Client: My target is immunity protein 50 of a polymorphic toxin system from Xanthomonadaceae. What is its site like?

Target sequence: MISNSDAVTSIFGYWPDFADARLMSFDYSAKGVVTLELSYIDASAGKSAVVALLFTGVRDIQLGELASDNVLDRLDVADSTPLLVTLEPCIGLGGSFTCTAATVTGVVPNNSFKPNPLRGSA

Starting minibinder: MTEQEAIELLLVILTAWDDRRQAAQRRGERDDKDPRQQALRALIKWFRRRYPKAYARFFYGEDVQ

Modelled complex:
């Protein structure tokens, strides 16, 4: 369960898989806190936002291959105890960690997003 | 037809197919075990690495040179 997920679903109408999301920020604290900022686009709906995620009680970190350009193929938060967070990379950062809580801490819509006209979004 | 034109036409086809994945998410459907969707995502990932400017134009809507 992701707390405050309504902030994301109010923009997109669903909880996205975060395919092609660009990792704008990654922060790790030794206190077991991870934060991510992901720029996600639903191009067919003409919607875009930067989504900030906070994970607390983080353990079992298996992350690697952070690069200068990091793009996800998928972000998944499995509803288990503890929560399992999986980052499937297109380029760069990927792997998994567990956490006790996941929260949406910010959503900044980009309402001026203009997809390529050949892509067929409205 | 130039190589650049061919790349852009292929991206039109791939992004039209990927739009179906986003529409499926809007319906609450996941199809990440379908081999055709897996192949599509693999080819999109390849284009991301090989032609990053063309990819940015078609997936992010960026006006890049």

Consultant: It spans strands and loops, mixing acidic D17, D20 and D73 with arginines and nonpolar I41, I91 and L118. The binder meets it with three helices. All structures and binding outcomes here are computed, not measured.

Client: Is F58->V in the binder likely to strengthen binding?

Consultant: No, it probably weakens it. F58, in helix 3, rests against target N116 and L118. With valine the complex cannot be modelled reliably, so the cause is unclear.

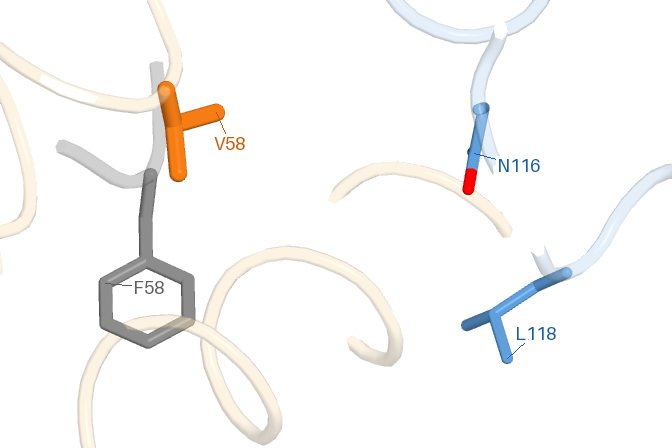
F58->V near target N116 and L118, with the old side chain gray, the new orange and target residues blue. Only one of the repeated predictions is pictured each time, with dashes for its possible hydrogen bonds; the text goes by what most predictions agree on, which may be fewer bonds.

Client: Does D19->E/Q22->E outperform the running best, still the start?

Consultant: No, it is predicted to underperform. In helix 1, D19 pairs with target R119, while Q22 hydrogen-bonds to the target backbone at I41, A43 and S44. No dependable pose emerges. Glutamate lacks glutamine's hydrogen-bond donor, but either substitution could be responsible.

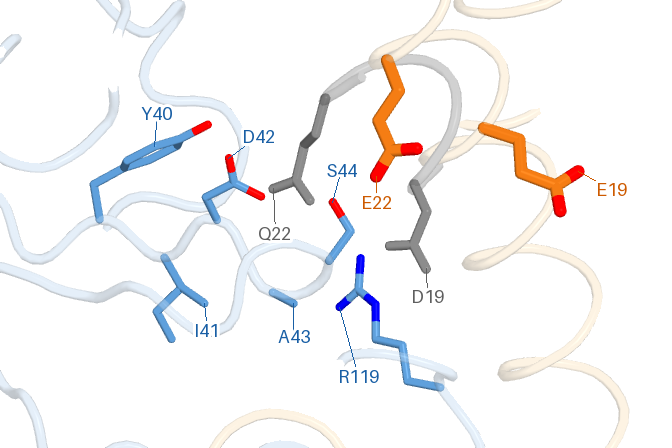
D19->E/Q22->E laid onto the earlier pose, near target I41, A43, S44 and R119.

Client: If built, would Q25->L beat the running best?

Consultant: Probably not; they'd be even. Leucine keeps this helix 1 position against target Y14 and D17 but gives up hydrogen bonds to D17, perhaps an equal trade.

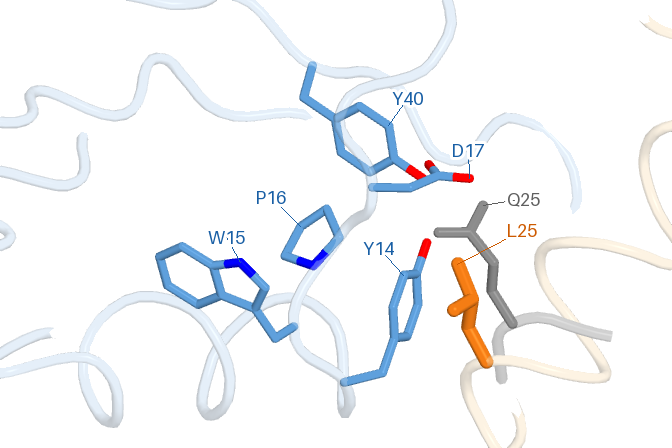
Q25->L beside target Y14 and D17.

Client: Is F59->V likely to improve binding?

Consultant: No, it is probably neutral. F59, in helix 3, only grazes target D20, I41 and R119, and valine grazes R119, so little seems at stake.

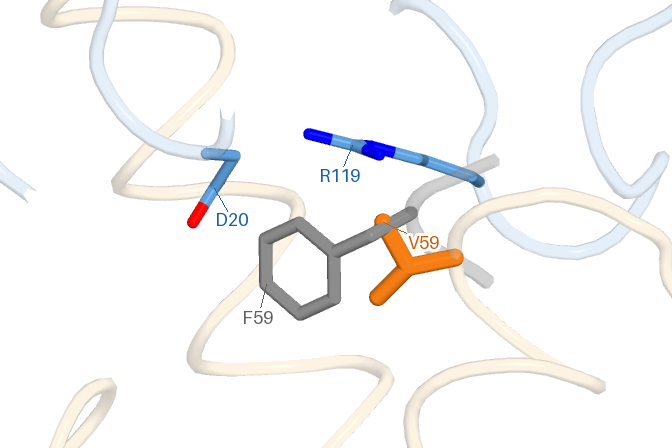
F59->V near target D20 and R119.

Client: Is it fair to say T15->Q outperforms the running best?

Consultant: No, it underperforms in the predictions. T15, in helix 1, lies against target R119. The longer glutamine may fit poorly, but its placement is too uncertain to tell.

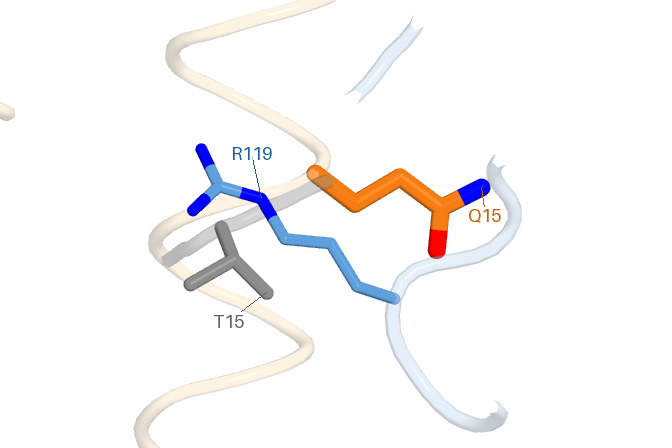
T15->Q laid onto the earlier pose, near target R119.

Client: Would F58->E beat the running best?

Consultant: Probably not; they'd be level. Packing against target N116 and L118 gives way to a salt bridge with target K114, which may compensate. The ring appears dispensable.

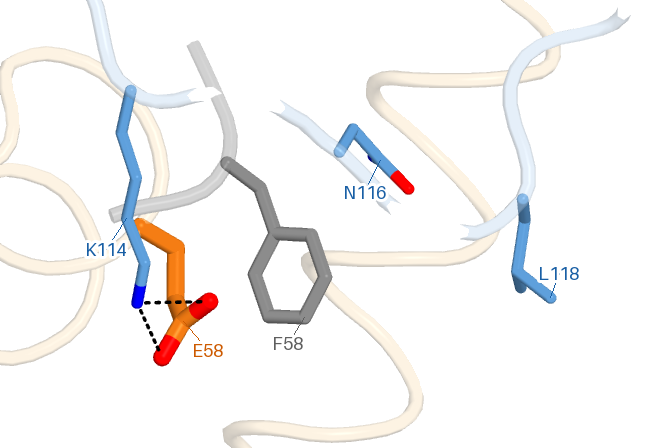
F58->E with target K114, N116 and L118.

Client: Is L14->Y likely to strengthen binding?

Consultant: Yes, it is predicted to, and it becomes the running best. In helix 1, leucine has no stable target contact, whereas the larger tyrosine reaches target A43. Binder I7 and L11 also gain contact with target L118, so broader packing may outweigh binder D19's lost salt bridge to target R119.

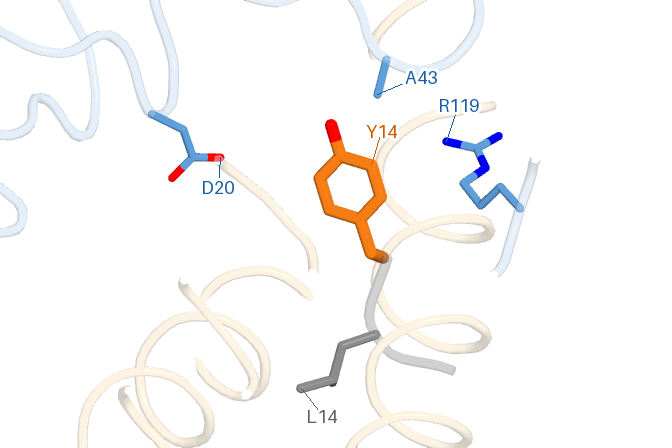
L14->Y near target D20, A43 and R119.

Client: Does adding R21->K outperform that design?

Consultant: No, it is expected to underperform. Both side chains form a salt bridge from helix 1 to target D17, but only arginine also hydrogen-bonds to target Y40. Charge alone seems insufficient.

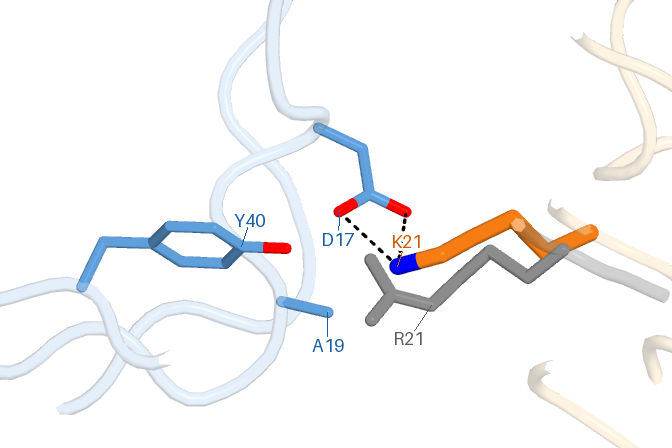
R21->K beside target D17 and Y40.

Client: Assuming Q25->L were built on this background, would it win?

Consultant: Most likely, yes; the predicted gain carries it forward. Here glutamine packs against target Y14 and hydrogen-bonds only to the backbone of target D17, while leucine packs against both. With less hydrogen bonding to surrender than before, the trade may now pay.

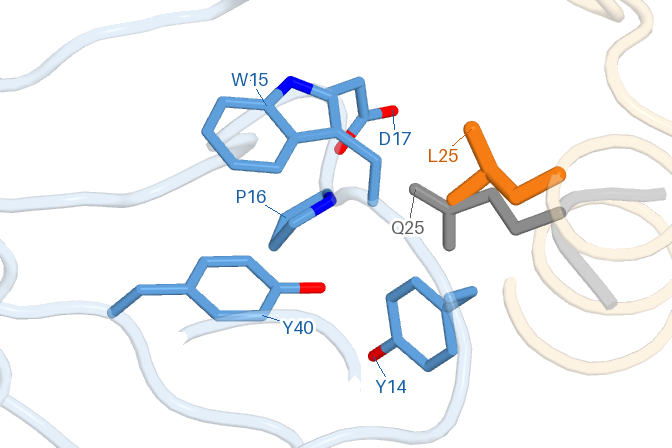
Q25->L with target Y14, P16 and D17.

Client: Is R30->F likely to tighten binding?

Consultant: No, it probably weakens it. This loop arginine lies against target R74 despite their like charges. Phenylalanine removes that repulsion and touches target D17 too, so the local contacts don't explain the decline.

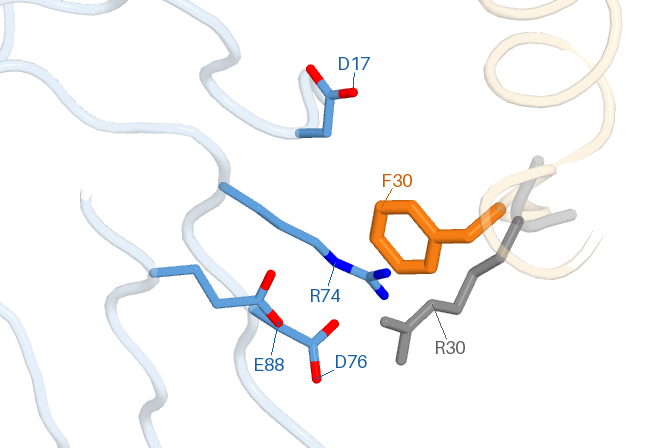
R30->F near target D17, R74 and D76.

Client: Does R48->L/F59->V outperform the running best?

Consultant: Yes, in the predictions it does, and both are kept. In helix 2, position 48 shifts from target V71 and I91 to C90 and I91, plausible partners for nonpolar leucine. V59 makes lighter contact than F59, while binder Y55 and Y60 gain contacts with target D20, and binder E62 pairs with target R22. Neither substitution can take sole credit.

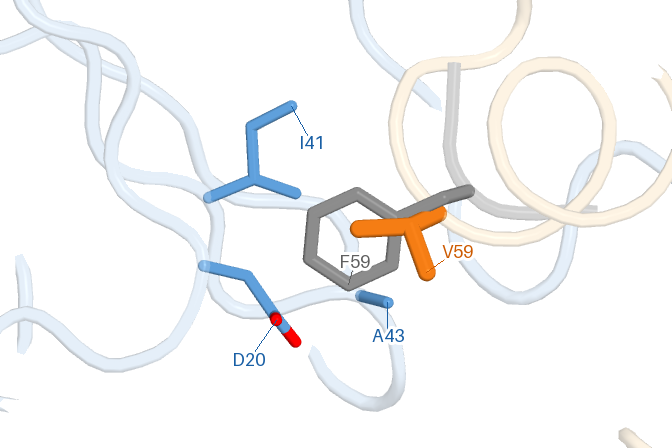
F59->V beside target D20, I41 and A43.

Client: If built, would R21->L/R57->H beat that design?

Consultant: Probably not; it is predicted to fall far short. L21 loses the links to target D17 and Y40, while position 57, in helix 3, only skims the target either way. Losing R21 is the likelier cause, given the lysine variant.

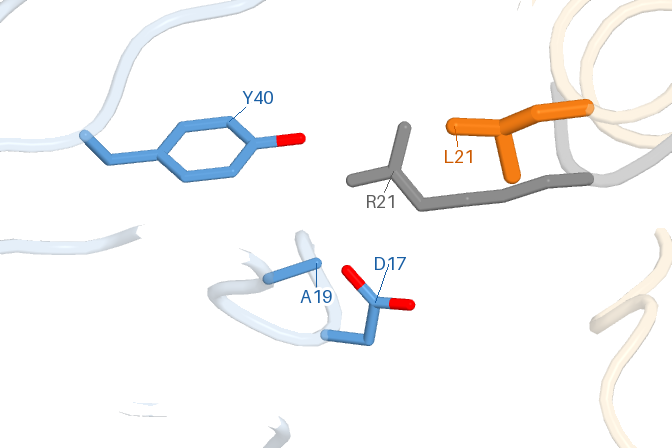
R21->L near target D17, A19 and Y40.

Client: Is R41->V/G61->V likely to strengthen binding?

Consultant: No, it probably weakens it greatly. R41, in helix 2, bridges target D20 and D73, and loop residue G61 brushes target F113. The variant has no reliable pose. Lost salt bridges or lost glycine flexibility could each contribute.

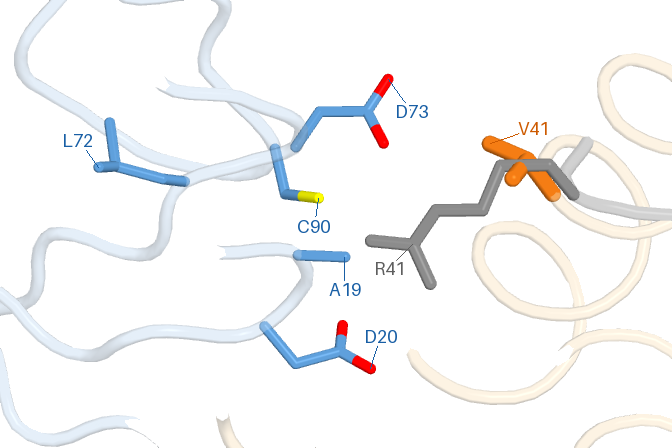
R41->V laid onto the earlier pose, near target D20 and D73.

Client: Would you say Y14->I/E62->Y outperforms the running best?

Consultant: No, it is modelled as weaker. Isoleucine loses binder Y14's contact with target A43, and tyrosine at loop position 62 forfeits the salt bridge to target R22. Either loss might matter.

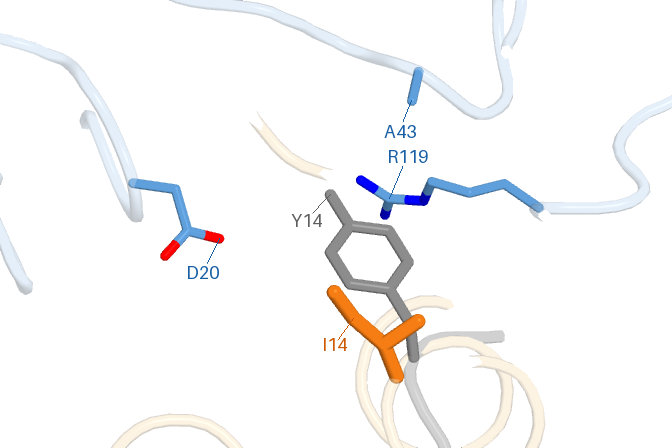
Binder Y14->I near target A43 and R119.

Client: Would L25->F/F58->W beat the running best?

Consultant: Probably not; it is expected to trail badly. F25 keeps target Y14 but loses D17, W58 settles against target P117, and binder D31 loses its salt bridge to target R74. The added bulk may disturb the fit.

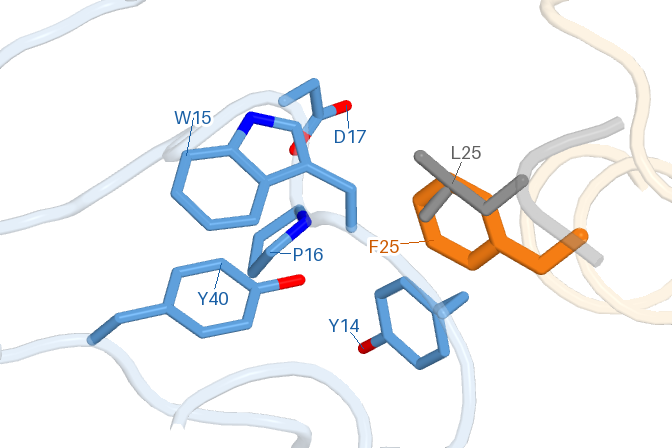
L25->F beside target Y14 and D17.

Client: Is I7->F/Y60->D likely to improve binding?

Consultant: No, it probably weakens it sharply. F7, in helix 1, loses contact with target L118. Y60, in helix 3, lies against target R22 and I41 and hydrogen-bonds to target D20's backbone. Aspartate offers only a salt bridge to R22, while binder E62 loses its own. That looks a poor exchange, though the substitutions aren't separated.

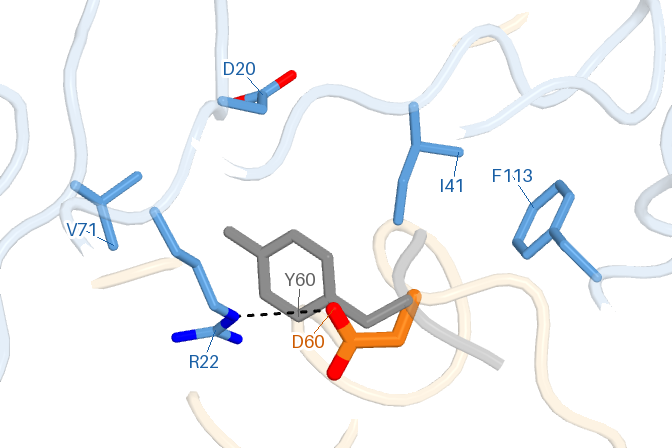
Y60->D with target D20, R22 and I41.

Client: Does I7->D/F58->V outperform the running best?

Consultant: Yes, it is predicted to, and both are kept. D7 largely withdraws from target L118 as binder L11 gains contact there, and V58's backbone hydrogen-bonds to target N116. Since F58->V alone fares worse in the starting design, its effect seems to depend on context.

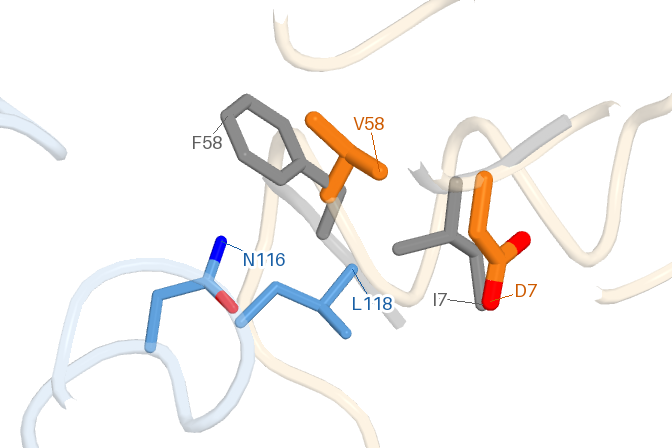
I7->D/F58->V near target N116 and L118.

Client: Which design is best overall?

Consultant: The one carrying I7->D/L14->Y/Q25->L/R48->L/F58->V/F59->V. It is predicted to bind far better than the start, with a confidently modelled interface.

Its sequence: MTEQEADELLLVIYTAWDDRRQAALRRGERDDKDPRQQALRALIKWFLRRYPKAYARVVYGEDVQ

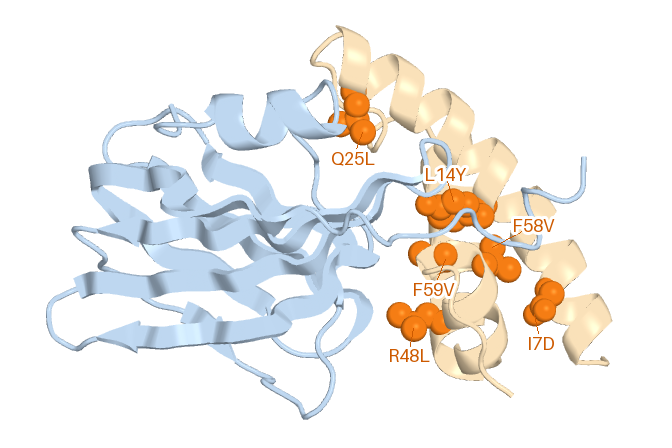
The final complex, target pale blue and binder pale orange, with side chains differing from the start as orange spheres.

Client: What does this target want from a binder?

Consultant: The predictions favor charged anchors surrounded by well-fitted packing. Binder R21 serves target D17 and Y40, binder R41 and K45 meet the target's D20 and D73 patch, and binder E62 pairs with target R22.

For packing, they favor tyrosine at binder 14 against target A43, tyrosine at binder 60 against target R22 and I41, and leucines at binder 25 and 48 against target Y14 and I91, respectively. Support is most direct at binder 14, 21 and 25, where single substitutions isolate the effect.

They argue against replacing binder R21, even with lysine, and, less directly, against stripping R41 or Y60 or enlarging positions 25 and 58 together. They also favor keeping binder R30 over phenylalanine, despite its like-charged neighbor.